Side-chain preferences of a minibinder against a CoA ester lyase

The starting design was a helical minibinder of 91 residues, modelled against CoA ester lyase from Herbaspirillum. Its third and fourth helices rested on the enzyme, and its C-terminal loop stretched across a neighbouring patch.

Target sequence: MSSPASARSYLFVPANRPDRYVKALDSGADAVIVDLEDAVAPSLKTQARDTLSDWLAQQEPPPVNLWVRINAADTPWHADDVRCFADAFAGRIAGIVLPKAEDCNTIRHIAQHFTGPHSQARVLPLIETAAGIAQMRPIAQAGRVERLAFGSIDLQVDLGIQCEPLEGELSHLRIEMVIASRLANIAQPVDGVTTSFDDEPFLAAAVSRARRSGFGAKLCIHPRQVNVVNQGFLPSDEEMVWARAVMDAVAKSDGGAISLNGKMIDKPVILQAERFLRQHR

Starting binder sequence: SDGNDADLSPDELVAKARKEAKKLLKKAKKAKGKSAKSYAEKAKKLLKQIKKLAKKPDTKENRKKVRKLKRQAMKDQIQVKLSQLPYMGDN

Here is the predicted structure of the unmutated complex.
Amino acid sequence: MSSPASARSYLFVPANRPDRYVKALDSGADAVIVDLEDAVAPSLKTQARDTLSDWLAQQEPPPVNLWVRINAADTPWHADDVRCFADAFAGRIAGIVLPKAEDCNTIRHIAQHFTGPHSQARVLPLIETAAGIAQMRPIAQAGRVERLAFGSIDLQVDLGIQCEPLEGELSHLRIEMVIASRLANIAQPVDGVTTSFDDEPFLAAAVSRARRSGFGAKLCIHPRQVNVVNQGFLPSDEEMVWARAVMDAVAKSDGGAISLNGKMIDKPVILQAERFLRQHR
Amino acid sequence: SDGNDADLSPDELVAKARKEAKKLLKKAKKAKGKSAKSYAEKAKKLLKQIKKLAKKPDTKENRKKVRKLKRQAMKDQIQVKLSQLPYMGDN
């Protein structure tokens, strides 16, 4: 995969578990997030930072599409995390995941480190608070933002709500995130975690909801989730048959009106078929 | 619901925050591993911070701080549970 924007799965691994980094990288996930934040208890965070930076220094070539989730702006670890991974190691990672993103200026401060040889690094803001929801359009437009991620479990705590299992209560917020992403011309959002890793039908349903909502990826907390997530963001066999049929019809026409199965094929239909063919590759 | 905290007296808001920090402490003490021990210490720190805020004047700023500590305690309870899972946890 040559573009982070095409990633379908983002697999977390705790930064204080270097014994699991290779397992995460070998999981089939399109991206890995090494986590200094929620997966690492407070007393372990400084050691976890040192563990990750030591490991990154030894990797040749640098790991592909590896992200680091740093600690939030209002914590004592944030400044050192930024200095370490947005500055010293930015050339060795795809970017920074910023938890509890609430202010586009925080993203700009991180992105100021992405100059010269670090110019390709990006930020993935995690929207998981009421303030983050309110500010998500400026956040998406802050510059150097790859895509938005949705922290729907943490959001429920922040809002004081308890959603049904597939989170129908949040559906309008998912659509707002898609709108903010389109307005900022950034990749489709990344949906939040599903905490069950052994209920494949439930996970598949959550991925289907994310895809239908306009999301392009999902956060994973176990390697066993990765294949279900990767497959769930691909076009179905039926959609691929349809996409190939559309492109066959286009290839046989001379630019005139085209129909397939009694339905007109116009430019939006062609563009959708082309999208499916690119995603399936 | 946390959405109705604005209707609480200062004492009621503090009591809710203390309740959540005590739940965190109880869950962390029952759990195993380095992460659980870290969250037990954080719960004790949250309880001290809540006690200090309980002595301060009832202002919008102080109410916001108490609500933040309550939400942090609730989030940390989730993290203690996640720390006991395979792969993401200590085990």
């Amino acid at each position: 995969m040559s573009s982070p924007a095409s990633a379908r799965s983002y697999l977390f691994v705790p930064a204080n578990r270097p014994d699991r980094y290779v397992k995460a990288l070998d999981s089939g996930a399109d991206a890995v997030i090494v986590d200094l934040e929620d997966a690492v208890a407070p007393s372990l965070k400084t050691q976890a930072r040192d563990t990750l930076s030591d490991w990154l220094a030894q990797q040749e070539p640098p790991p592909v599409n590896l992200w680091v989730r740093i600690n939030a702006a209002d914590t004592p670890w944030h400044a050192d995390d930024v200095r370490c991974f947005a500055d010293a190691f930015a050339g060795r990672i795809a970017g920074i995941v910023l938890p509890k993103a609430e202010d586009c200026n925080t993203i700009r401060h991180i992105a100021q480190h992405f100059t010269g040889p670090h110019s390709q690094a990006r930020v993935l803001p995690l929207i998981e608070t009421a303030a983050g929801i309110a500010q998500m359009r400026p956040i998406a437009q802050a510059g150097r933002v790859e895509r938005l991620a949705f922290g729907s479990i943490d959001l429920q705590v922040d809002l004081g709500i308890q959603c049904e299992p597939l989170e129908g209560e949040l559906s309008h917020l998912r659509i707002e995130m898609v709108i903010a992403s389109r307005l900022a011309n950034i990749a489709q959002p990344v949906d939040g975690v599903t905490t069950s890793f052994d209920d494949e039908p439930f996970l598949a349903a959550a991925v289907s909801r994310a895809r239908r909502s306009g999301f392009g990826a999902k956060l994973c907390i176990h390697p066993r989730q990765v294949n279900v997530v990767n497959q769930g963001f691909l076009p179905s066999d039926e959609e691929m048959v349809w996409a190939r049929a559309v492109m066959d019809a286009v290839a046989k026409s001379d630019g005139g009106a085209i129909s397939l199965n009694g339905k007109m094929i116009d430019k939006p239909v062609i563009l959708q078929a082309e999208r499916f063919l690119r995603q399936h590759r | 619901s946390d959405g109705n905290d604005a209707d609480l007296s200062p004492d009621e808001l503090v009591a809710k925050a203390r309740k959540e920090a005590k739940k965190l402490l109880k869950k962390a003490k029952k759990a195993k591993g380095k992460s659980a021990k870290s969250y037990a210490e954080k719960a004790k720190k949250l309880l001290k911070q809540i006690k200090k805020l309980a002595k301060k004047p009832d202002t919008k700023e102080n109410r916001k701080k108490v609500r933040k500590l309550k939400r942090q305690a609730m989030k940390d309870q989730i993290q203690v549970k996640l720390s006991q899972l395979p792969y993401m946890g200590d085990n």

The third helix met target residues A41 to L44, while the fourth faced an acidic surface that included the target's D38, D154 and D158. The loop ran past the target's F12, R17, R20 and H222. All structures and effects on binding described here were computed, not measured.

Trial 1 made M74E in the fourth helix, where the methionine lay against the target's V157. The modelled interface deteriorated. The variant could not be placed reliably, perhaps because a charged carboxylate is a poor partner for a nonpolar valine.

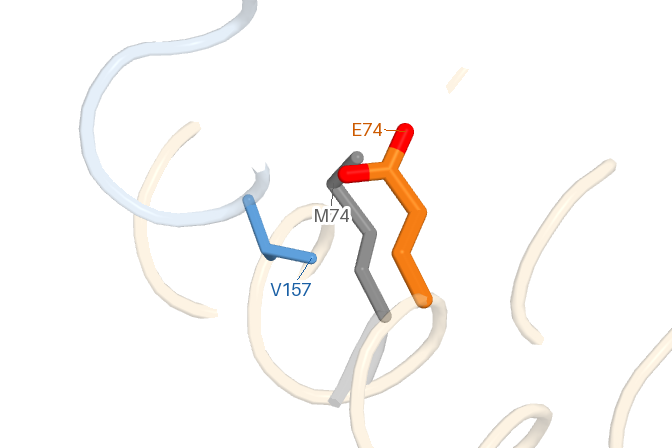
M74E beside target V157, with the old side chain in gray, the new one in orange and the target in blue. These views use one predicted model apiece and draw its polar contacts as dashes; only those that persist from model to model count as bonds in the text.

In trial 2, D90W replaced a loop aspartate whose backbone formed a hydrogen bond with the target's R17. The calculation strongly disfavored it and gave no dependable binding geometry. A backbone bond need not depend on the side chain, so the trouble may have been the tryptophan's bulk or the loss of negative charge near the target's arginines.

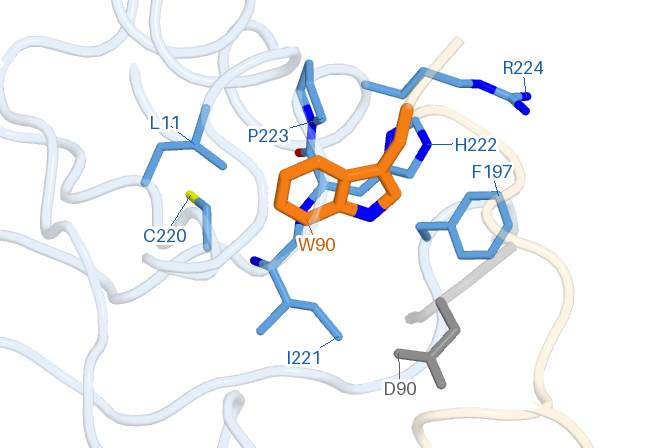
D90W laid onto the earlier design's pose, with target residues including F197, I221, H222 and R224.

Trial 3 tested K75R. The lysine formed salt bridges with the target's E37, D38 and D154, but also pressed against the like-charged K100. Predicted binding was about the same, and the lysine stayed. The arginine contacted target D154 and V157, and binder R71 gained a hydrogen bond to the backbone of target D158, possibly offsetting the lost salt bridges.

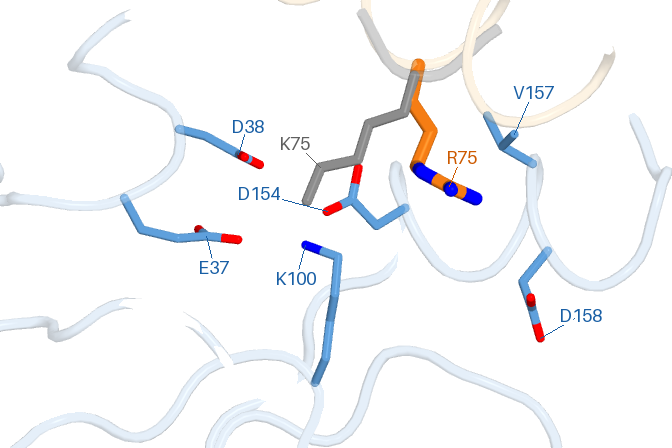
K75R with target E37, D38, K100, D154, V157 and D158.

Trial 4 introduced K34W in the third helix, where the lysine leaned on the target's L44. This variant was expected to be a much weaker binder, and its placement was uncertain. Although leucine is a plausible partner for an aromatic ring, this spot may accommodate a slim, flexible chain more easily than a rigid indole.

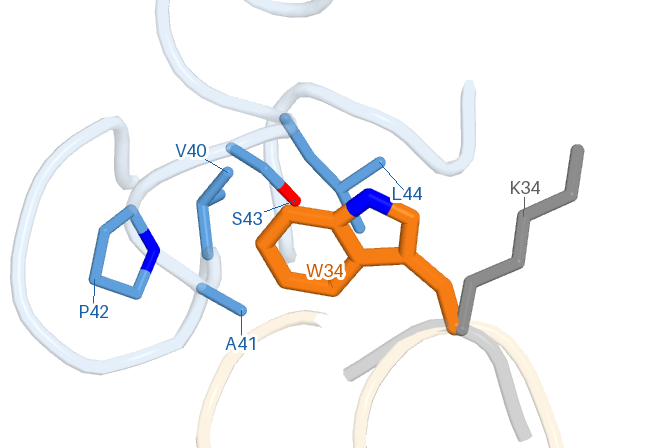
K34W laid onto the earlier design's pose, beside target residues V40 to L44.

In trial 5, I78K changed an isoleucine that only grazed the target's I153 and V157. The substitution was expected to reduce affinity. No clear bound arrangement emerged, but a lysine here would probably have to shed water to sit beside those nonpolar side chains.

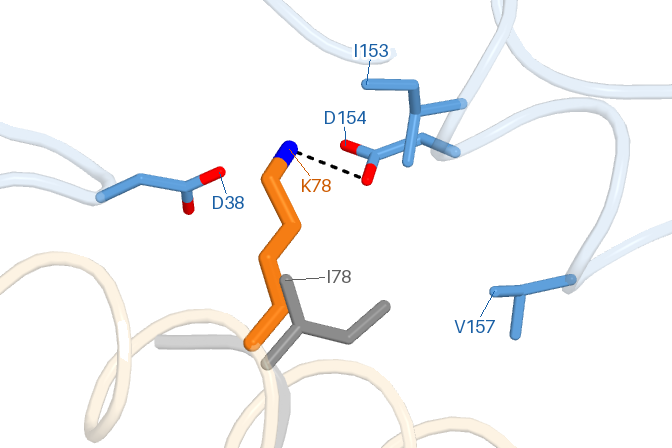
I78K with target D38, I153, D154 and V157.

Trial 6 made Y87N in the loop. The tyrosine nestled among the target's L11, F12, V13, R20, I221, H222 and P223, hydrogen bonding to the backbone of F12 and, through its own backbone, to R20. The modelled interface deteriorated sharply, leaving no trustworthy pose. Asparagine is likely too small and polar to fill the pocket that held the ring.

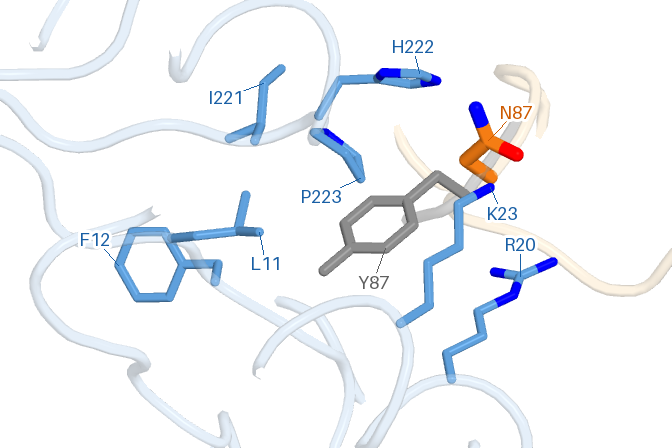
Y87N laid onto the earlier design's pose, with target residues including L11, F12, R20 and H222.

Trial 7, R71D, reversed the charge of an arginine that formed a salt bridge with the target's D158. The calculation disfavored it and did not settle on a convincing complex. The simplest reading is that an attractive pair had become two acids repelling each other.

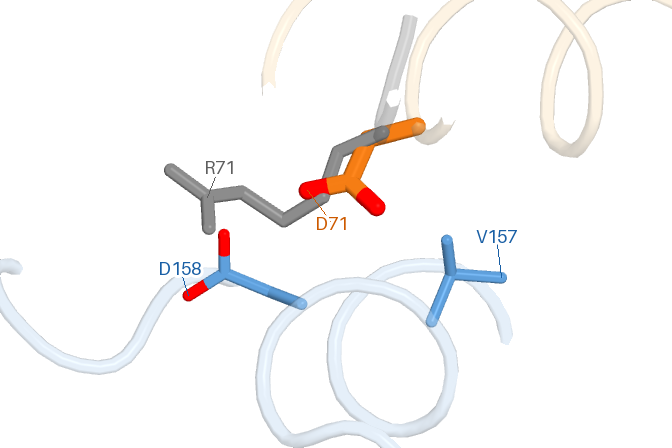
R71D beside target V157 and D158.

Trial 8 put G3K in the first helix, where the glycine just brushed the target's L159. Expected affinity was essentially unchanged, and the substitution was not kept. The lysine found no lasting partner, although binder R71 picked up a contact with target V157. The position seems too peripheral to matter much.

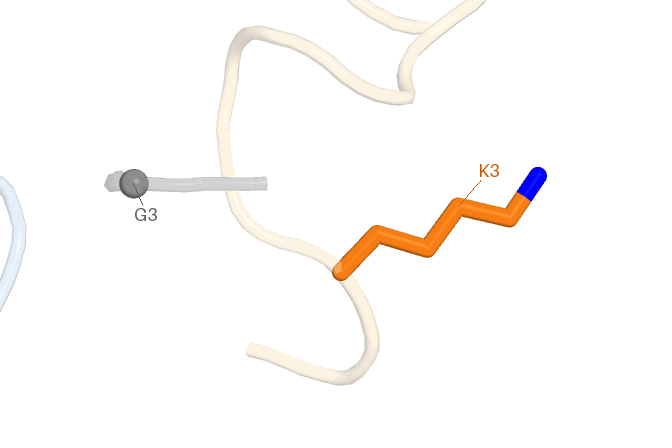
G3K with the old binder laid onto the new pose and no target residue near enough to draw.

In trial 9, Q79W replaced a glutamine that touched the target's D38 and hydrogen bonded to it. The result was expected to be a weaker binder, so the starting design remained the best design so far. The new contacts could not be resolved, but a large ring would probably struggle to reproduce the amide's close polar fit.

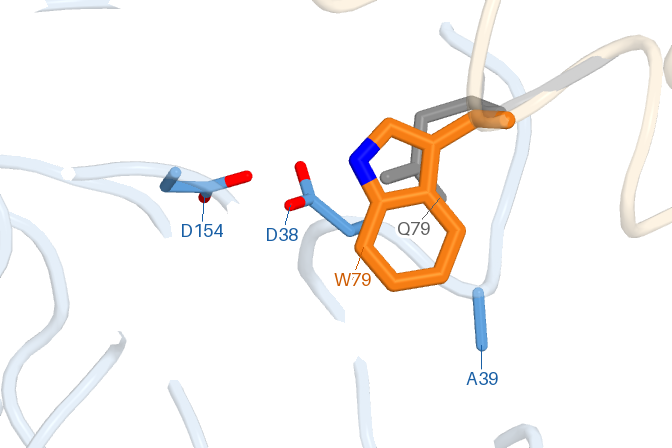
Q79W laid onto the earlier design's pose, with target D38, A39 and D154.

Trial 10 tested Y87W, exchanging the tyrosine held among the target's F12, R20, H222 and their neighbours. The modelled interface improved, and this became the best design so far. Tryptophan kept the hydrogen bonds to the target's F12 backbone and R20 and reached K23 and A24, while the contacts with L11 and I221 dropped away in this model. Set beside the asparagine result, this suggests a pocket that prefers a large aromatic group able to donate a hydrogen bond.

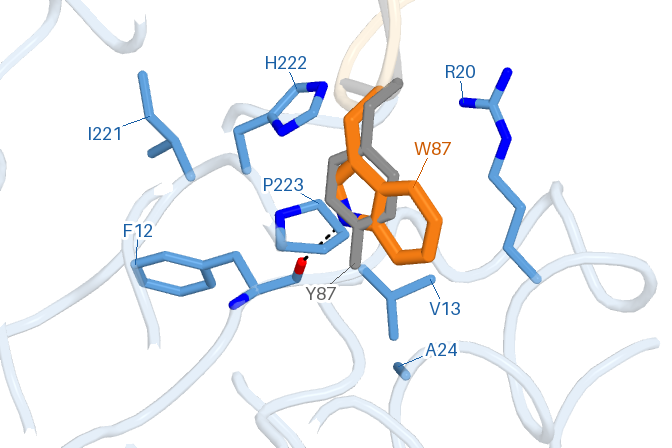
Y87W with target F12, V13, R20, A24, I221, H222 and P223.

Trial 11 added P86A to that design. The proline rested against the target's F197, and its backbone hydrogen bonded to target R20. The change was expected to reduce affinity and was dropped. Alanine kept the backbone bond but lost F197, which binder L85 now touched, and binder Q79 lost its hydrogen bond to target D38. Proline may both supply a nonpolar surface and hold the loop in shape.

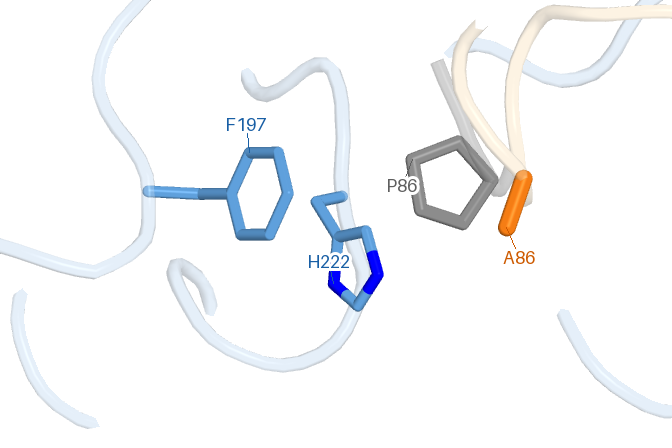
P86A beside target F197 and H222.

In trial 12, D76Y changed a fourth-helix aspartate that had no consistent contact with the target. The calculation favored it, making Y87W + D76Y the best design so far. The tyrosine only skimmed target P42, while binder L82 gained a contact with target D38 and binder K34 eased away from target L44. These small shifts do not clearly explain the gain, though removing an acid from a helix facing an acidic surface may have helped.

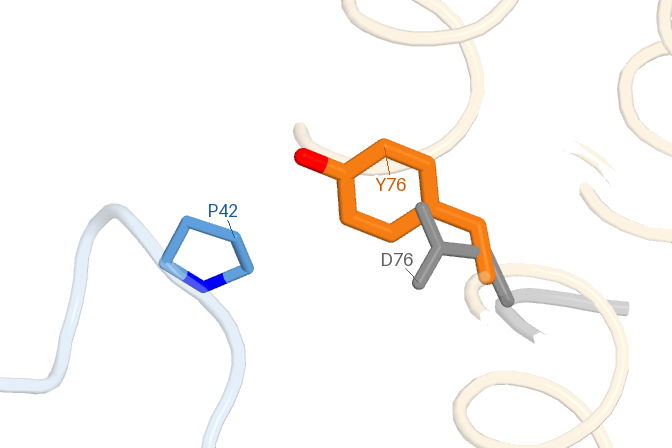
D76Y beside target P42.

Trial 13 made K42A, shortening a third-helix lysine that lay against the target's P42. This was expected to enhance affinity, and Y87W + D76Y + K42A was carried forward. Alanine itself made little contact, but binder Y76 now settled against target P42. Binder S38 also gained a hydrogen bond to the backbone of target S43, and binder L82 met target A39. The smaller side chain probably let its neighbours sit closer.

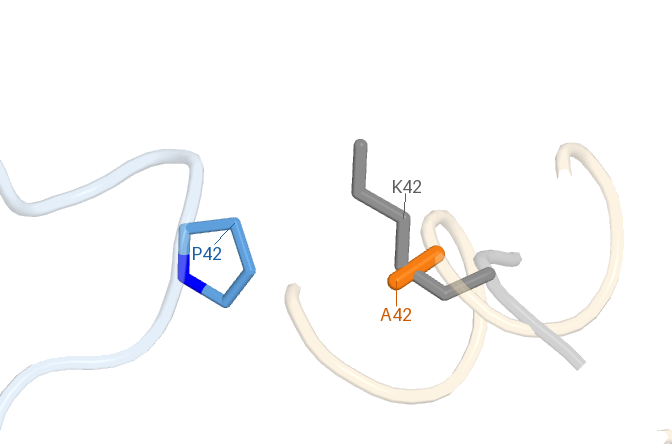
The binder's K42A beside the target's P42.

Trial 14 tested K34R at a lysine that by now only lightly touched the target's L44. The modelled interface was neither better nor worse, and the lysine was retained. Arginine lay against L44 and hydrogen bonded to target Q47. Such contacts seem to add little here, though a flexible, positive chain was tolerated where tryptophan had not been.

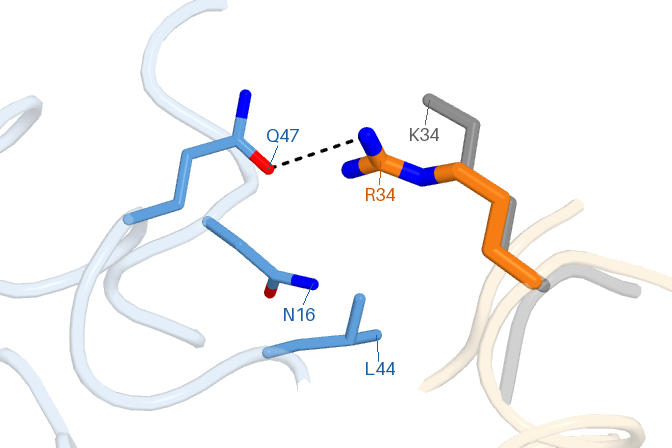
K34R with target N16, L44 and Q47.

In trial 15, W87K replaced the tryptophan that contacted the target's L11, V13, R20, K23, A24, H222 and P223 and hydrogen bonded to the F12 backbone. The variant was expected to be a far weaker binder and was set aside. The lysine made only glancing contact with target H222 and R224, and the binder shifted. Its third helix found new contacts with target N16, D38 and L44, but binder Y39 left target P42, binder L82 left target A39, and binder Q79 lost its bond to target D38. The ring apparently anchored the whole arrangement, a job that a thin, charged chain could not do.

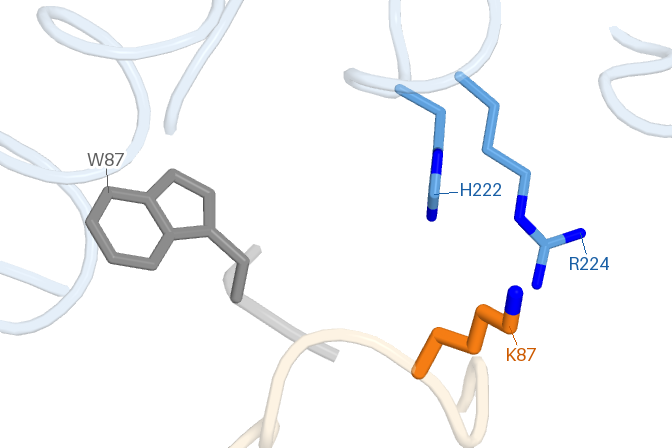
W87K with the old binder laid onto the new pose, beside target H222 and R224.

The best design overall was Y87W + D76Y + K42A. It had a confidently modelled interface and was expected to be a much stronger binder than the start.

Final binder sequence: SDGNDADLSPDELVAKARKEAKKLLKKAKKAKGKSAKSYAEAAKKLLKQIKKLAKKPDTKENRKKVRKLKRQAMKYQIQVKLSQLPWMGDN

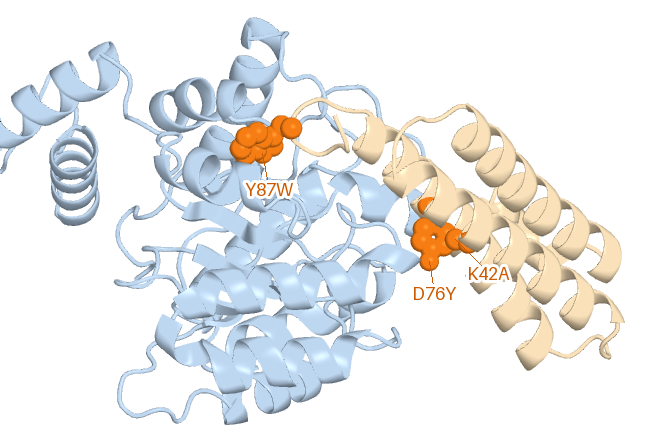
The whole final complex, with the target in pale blue, the binder in pale orange and the side chains of Y87W + D76Y + K42A as orange spheres.

Against this target, the predictions favor a large aromatic anchor at binder position 87, with tryptophan ahead of tyrosine. Around it, they favor a loop that keeps P86 against target F197, M88 against target F12, P14 and I221, and the backbone of residues 89 to 91 within reach of target R17 and R20. On the binder's fourth helix, they favor arginine at 71 for target D158, nonpolar side chains at 74 and 78 for target V157 and I153, glutamine at 79 for target D38, and tyrosine at 76 for target P42. On the third helix, S38 and Y39 carry the contacts, and alanine is preferred to lysine at 42. The predictions argue against small polar or charged replacements for the anchor, charges at 74 or 78, an acid at 71, alanine at 86, and tryptophan at 34, 79 or 90.